Scientist: The target is a Fibrobacter nucleotidyl transferase of the AbiEii/AbiGii toxin family, possibly just one domain: MTLDLTTGDAIIPHEIEYMYKCVFDDKMIPIIAYPLENVFAEKLDTIVSRGFANTRTRDFYNVYTLYALKKENVNFETLRIALEATSRRRNTFETLEGYPQILESIKVDLVQNDFWRRFVTKNPFAKGITLPQVLDCAKEILDLTEISSNRSPTA

The starting design is a 93-residue minibinder: SKLEERLEKLAEAAAGSGNDIEVMRELLEEVEKLAEEFMKERKKKGKENSEEFKEIKEQFIDILLFFFIRFDDSEDEEGEEFVDRVFGLMAFL

What is the site like?

Colleague: The structures and binding outcomes here are all computed, and none is measured. The target offers a greasy helical surface around V39, L66 and L69, with positive K43, R56, R58 and K70 and aromatic Y61 and F125 nearby. Binder helices 3 and 4 and their connecting loop cover this area, while helix 1 meets a target loop around C22 to I31.

Scientist: The first candidate changes the binder with D73E and V83F. Loop residue D73 sits near the target's like-charged E42, and V83 on helix 4 grazes its N62. What happens?

Colleague: Predicted binding is far weaker, with no reliable placement of the binder. Phenylalanine may be too bulky there, and glutamate keeps the unfavorable charge, but their effects can't be separated.

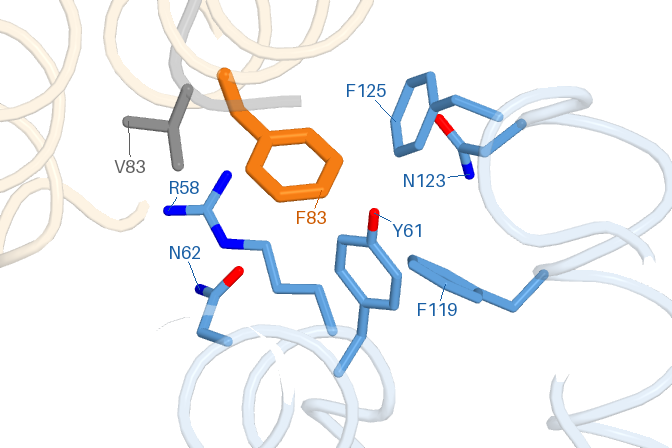
V83F near target R58, Y61 and N62, with the old side chain gray, the new one orange and target residues blue. Dashes in these pictures mark polar contacts in a single prediction; the description keeps to bonds found in a majority of the models.

Scientist: What about A11S and Q59F? A11 on helix 1 rests against target Y20, and Q59 on helix 3 against target V23.

Colleague: Predicted binding hardly changes, so the start remains the working design. The binder repositions, F59 meets target Y20 and I31, and S11 skims I31 and I32. Binder F66 loses I31, so the new ring may simply trade one contact for another.

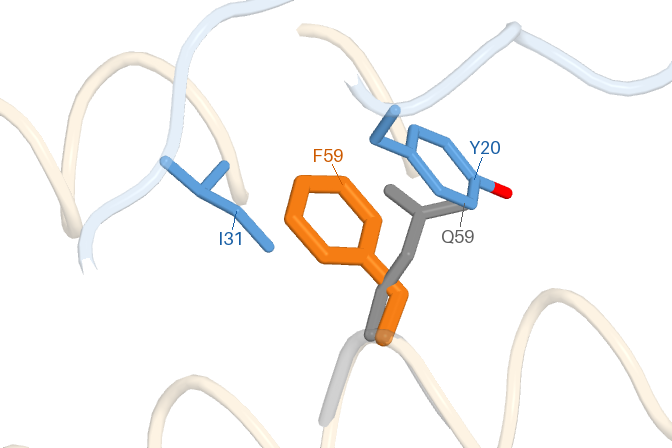
Q59F with target Y20 and I31, the old binder overlaid on the new pose.

Scientist: And D72W with F87N? Loop residue D72 forms a salt bridge with target K43 and a backbone hydrogen bond with R56. F87 on helix 4 covers target Y61, N62, T65 and L66.

Colleague: Predicted binding is about the same, and neither is kept. W72 lies against target V39 and K43, N87 hydrogen-bonds to N62, and binder E80 gains a salt bridge with R56. These gains plausibly offset the losses.

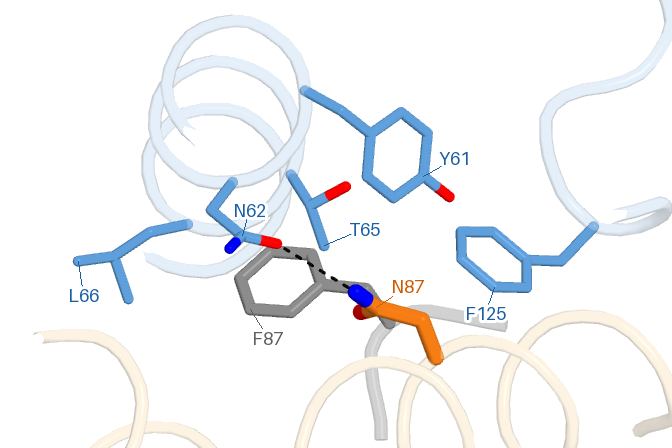
F87N among target Y61, N62, T65, L66 and F125.

Scientist: Take E8A and D84N. E8 on helix 1 touches target C22, close to negative D25, while D84 on helix 4 pairs with target R58.

Colleague: Predicted binding is stronger, and this becomes the working design. A8 brushes target C22 and I29, and N84 settles against N123. Target R58 now gives binder D72 a salt bridge and a backbone hydrogen bond, and also touches V83. Removing E8 may ease repulsion, and neutralizing D84 may free R58 for the loop, though neither is tested alone.

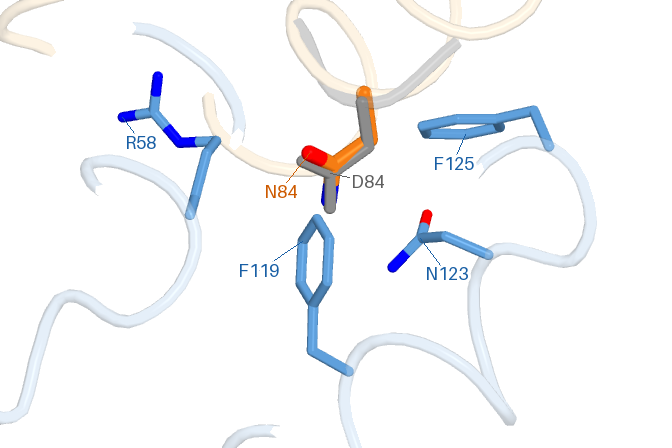
D84N with target R58, F119, N123 and F125.

Scientist: How do D72N and A91S fare? D72 now pairs with target K43, R56 and R58, and A91 on helix 4 touches target F125.

Colleague: They give much weaker predicted binding. N72 hydrogen-bonds to the same target residues but forms no salt bridges, and S91 only grazes F125. The missing charge is a likely cause, though polar serine may also suit that ring poorly.

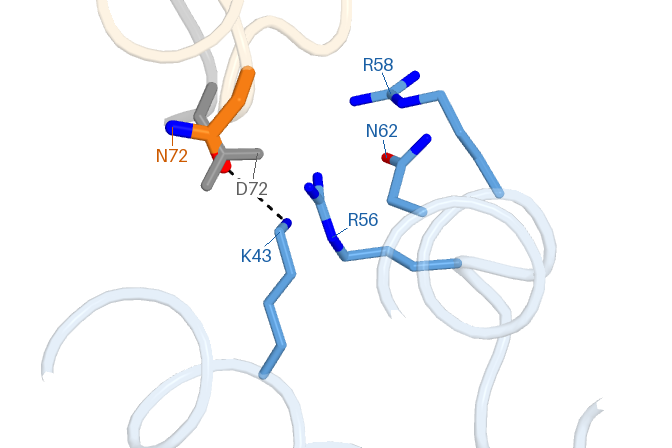
D72N beside target K43, R56 and R58.

Scientist: Consider F66Y and A91F. F66 on helix 3 lies against target I31 and I32, with A91 still beside target F125.

Colleague: The predicted weakening is large. The binder moves, Y66 retains only I32, F91 just reaches target Y61, and binder E80 no longer lies along R58. A hydroxyl beside greasy residues or extra bulk at 91 could be responsible.

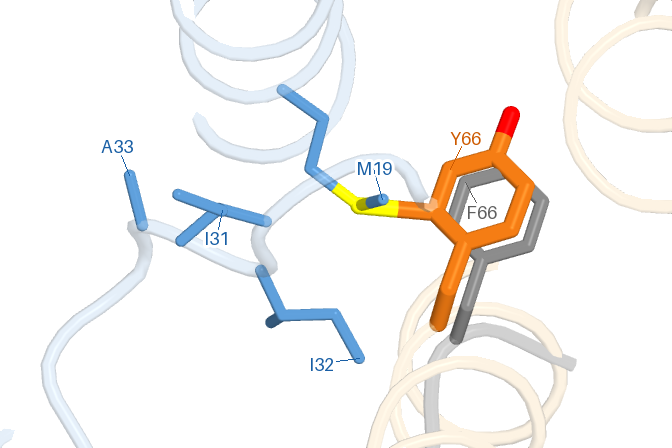
F66Y near target M19, I31, I32 and A33.

Scientist: What of L7A and E80L? L7 on helix 1 lightly touches target Y20, and E80 on helix 4 lies along target R58, forming a salt bridge.

Colleague: Predicted binding is far weaker, and the complex has no dependable arrangement. Leucine cannot supply that salt bridge, and trimming L7 might also loosen the binder's own fold.

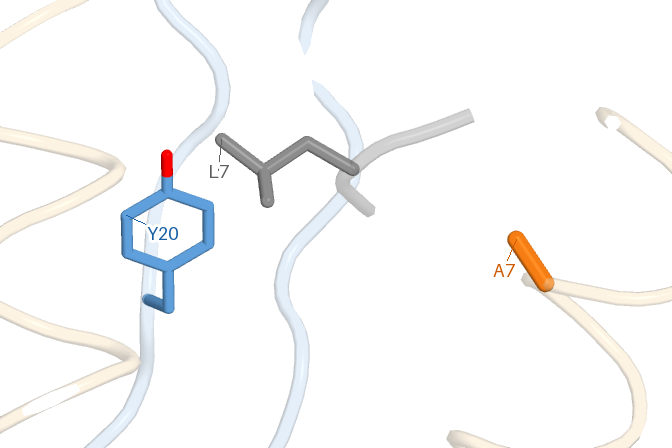
L7A near target Y20, with the variant overlaid on the earlier design's pose.

Scientist: Suppose charges stay put, with E4D and D72E. E4 on helix 1 touches target V23 and F24 and hydrogen-bonds to the V23 backbone. D72 sits among target K43, R56 and R58.

Colleague: Predicted binding weakens sharply. The binder is displaced, D4 has no lasting contact, and E72 keeps only K43. Length seems to matter alongside charge: aspartate may fall short at 4, and glutamate may overreach at 72.

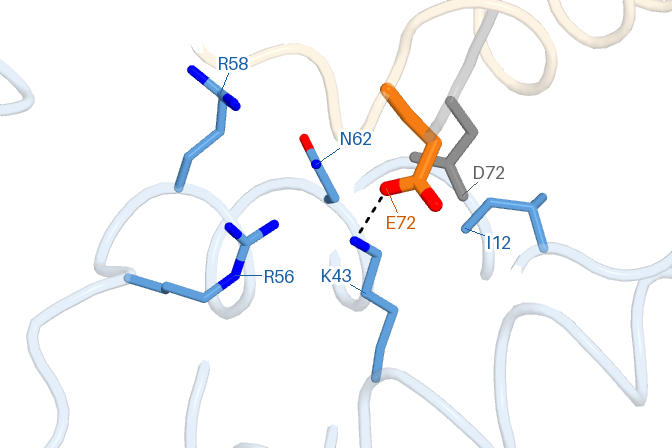
D72E with target K43, R56, R58 and N62.

Scientist: And A8I with F68A? A8 brushes target C22 and I29, while F68 on helix 3 nestles against target V39, K43 and L66.

Colleague: Much weaker binding is predicted, without a trustworthy pose. Removing the ring probably leaves a hole in the middle of the interface, although crowding by I8 could contribute.

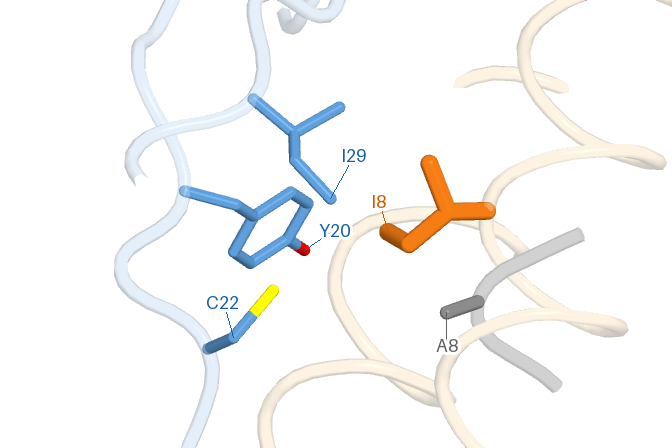
A8I near target Y20, C22 and I29.

Scientist: What comes of A15I and G88M? A15 on helix 1 skims target P30 and I31, and G88 on helix 4 skims target F125.

Colleague: Predicted binding is far weaker. I15 does fit against target P30, I31 and I32, and M88 against F125, but binder D72 loses its salt bridge with R58. Added bulk at the edges may disturb the center.

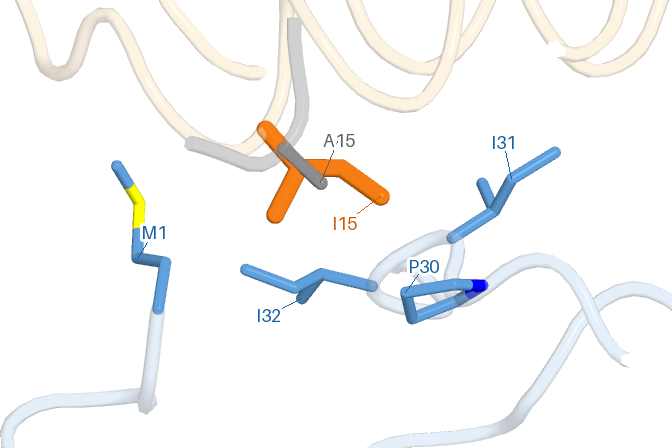
A15I beside target P30, I31 and I32.

Scientist: Then A15Q and L65I? A15 makes that same light contact, and L65 on helix 3 leans on target K70.

Colleague: Predicted binding is stronger, so both enter the working design. Q15 hydrogen-bonds to the target's P30 backbone, and I65 touches L66 as well as K70. An exposed loop backbone suits a polar partner, and branched isoleucine may fit the helical surface better. Either could explain the gain.

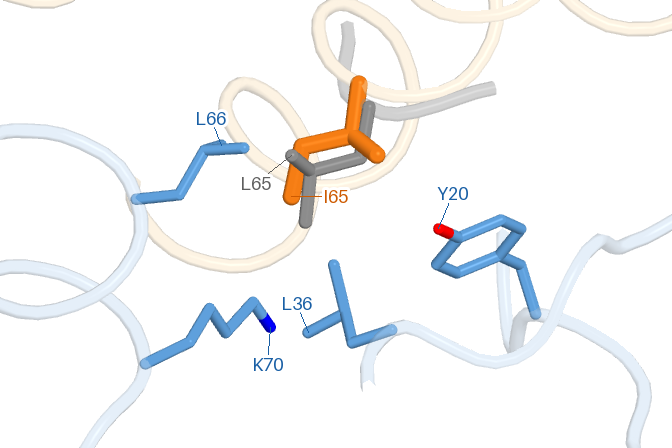
L65I with target L36, L66 and K70.

Scientist: What do E80Q and F87H do? E80 pairs with target R58, and F87 spans target Y61, N62, T65, L66 and now F125.

Colleague: They make predicted binding much weaker. As the binder shifts, Q80 scarcely reaches R58, and H87 hydrogen-bonds to N62 but gives up T65 and L66. Binder F68 also leaves K43 and L66. The new polar contacts apparently don't repay the lost charge and packing.

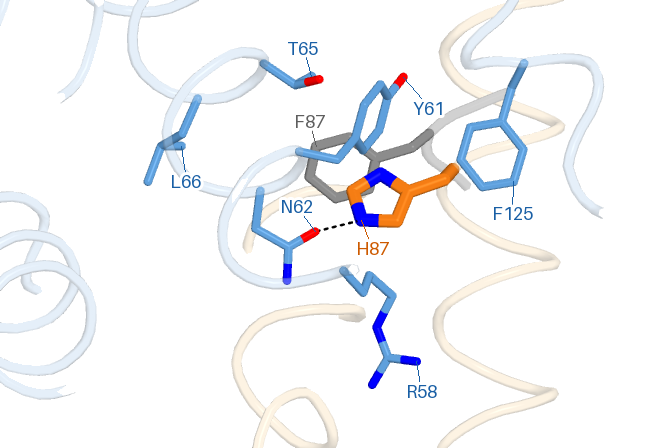
F87H among target Y61, N62, T65, L66 and F125.

Scientist: How about M39L on helix 2 and E55A on helix 3? Neither old residue touches the target consistently.

Colleague: Predicted binding is essentially unchanged, and neither is adopted. The replacements make no lasting contact either, which probably explains it.

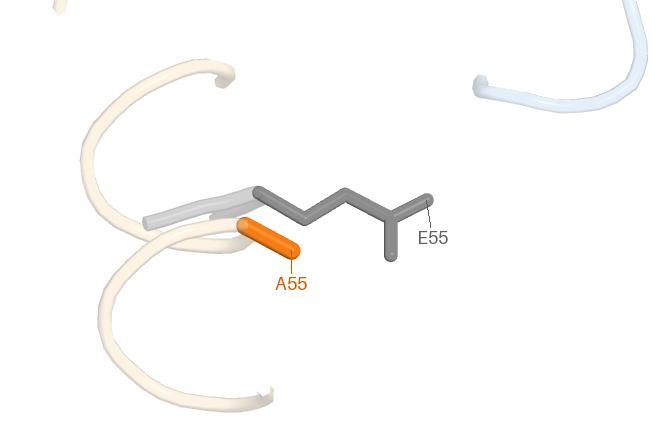
E55A, with no target residue close enough to draw.

Scientist: And E80Q paired with G88S? The old residues are the partner of target R58 and the glycine near target F125.

Colleague: Again, predicted binding is far weaker. Q80 hydrogen-bonds to R58 and S88 grazes F125, while the binder moves and its F87 loses target L66. A neutral hydrogen bond seems a poor substitute for the salt bridge, though serine may share the blame.

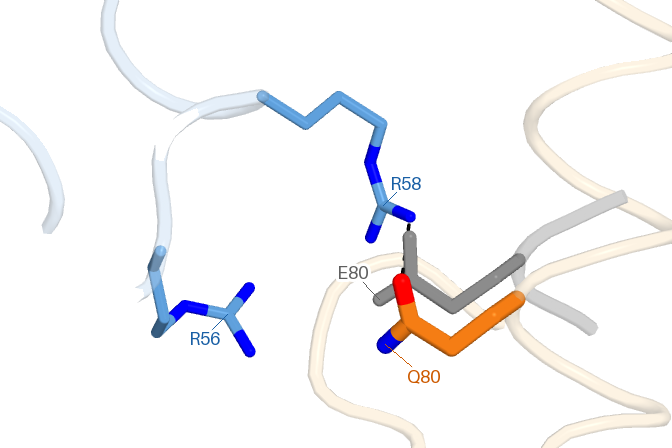
E80Q beside target R56 and R58.

Scientist: What follows from E58D and A91I? The binder's E58 on helix 3 has no regular partner, and A91 lightly touches target Y61 and F125.

Colleague: Predicted binding weakens greatly. D58 stays unengaged, and I91 meets target T65. Binder D72 loses its salt bridge with target R58, and F87 loses F125. Anything larger than alanine may pry this end of helix 4 out of place.

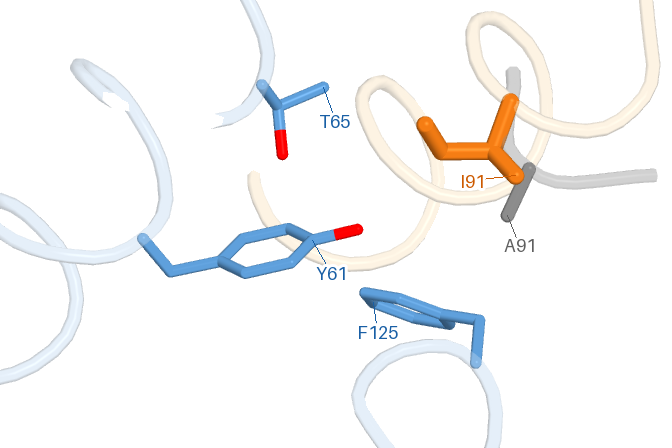
A91I near target Y61, T65 and F125.

Scientist: Take I65L with D72A. I65 touches target L66 and K70, and D72 engages target K43, R56 and R58.

Colleague: Far weaker binding is predicted. In the shifted complex L65 keeps both neighbors, but A72 has only a backbone hydrogen bond with K43. That points to the lost aspartate as the likelier cause.

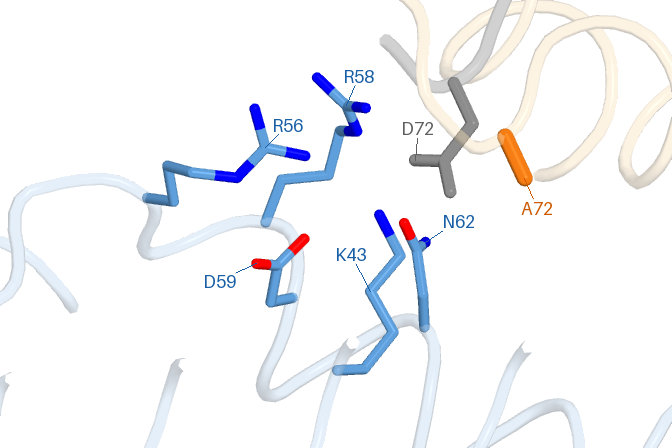
D72A with target K43, R56, R58 and D59.

Scientist: And I69T with F87A? I69 on helix 3 contacts target Y34 and V39, and F87 covers the patch around target Y61 and L66.

Colleague: Predicted binding becomes much weaker. T69 keeps only Y34, A87 keeps only F125, and binder D72 loses its salt bridge with R58. Both changes remove hydrophobic surface, probably loosening the fit.

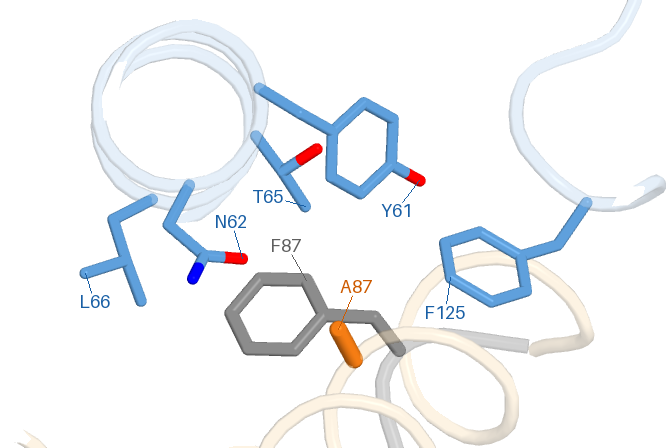
F87A among target Y61, N62, T65, L66 and F125.

Scientist: Which design is best overall?

Colleague: The one carrying E8A, A15Q, L65I and D84N, with far stronger predicted binding than the start and a confidently modelled interface: SKLEERLAKLAEAAQGSGNDIEVMRELLEEVEKLAEEFMKERKKKGKENSEEFKEIKEQFIDILIFFFIRFDDSEDEEGEEFVNRVFGLMAFL

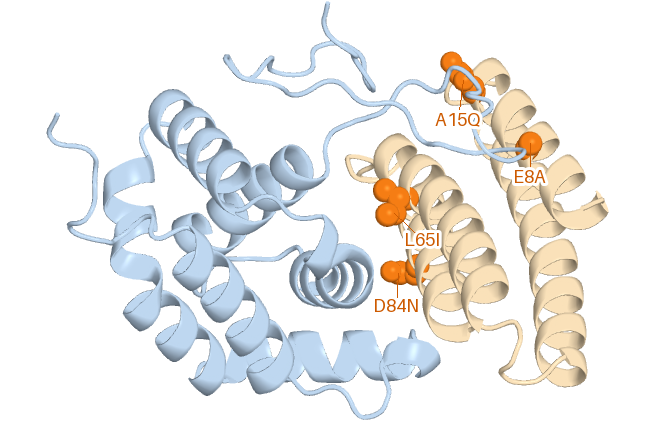
The final complex, with the target pale blue, the binder pale orange and side chains that differ from the start as orange spheres.

Scientist: So what does this target want from a binder?

Colleague: The predictions favor a hydrophobic center flanked by well-placed acids. Binder F68, I69 and I65 cover the target around V39 and L66, and F87 spans its Y61 to F125 patch. I61 and M90 meet target L69, and F66 meets I31. Aspartate at 72 serves target K43, R56 and R58, glutamate at 80 pairs with R58, and D62 with K70. At the rim, the favored design has alanine at 8, glutamine at 15 for the target's loop backbone, and neutral asparagine at 84.

They disfavor neutralizing E80, altering D72 once it reaches both arginines, shrinking the central hydrophobic residues, and adding bulk at 83, 88 or 91. These lessons come from paired changes, and D72W with F87N is tolerated in the starting design, so each depends on the surrounding interface.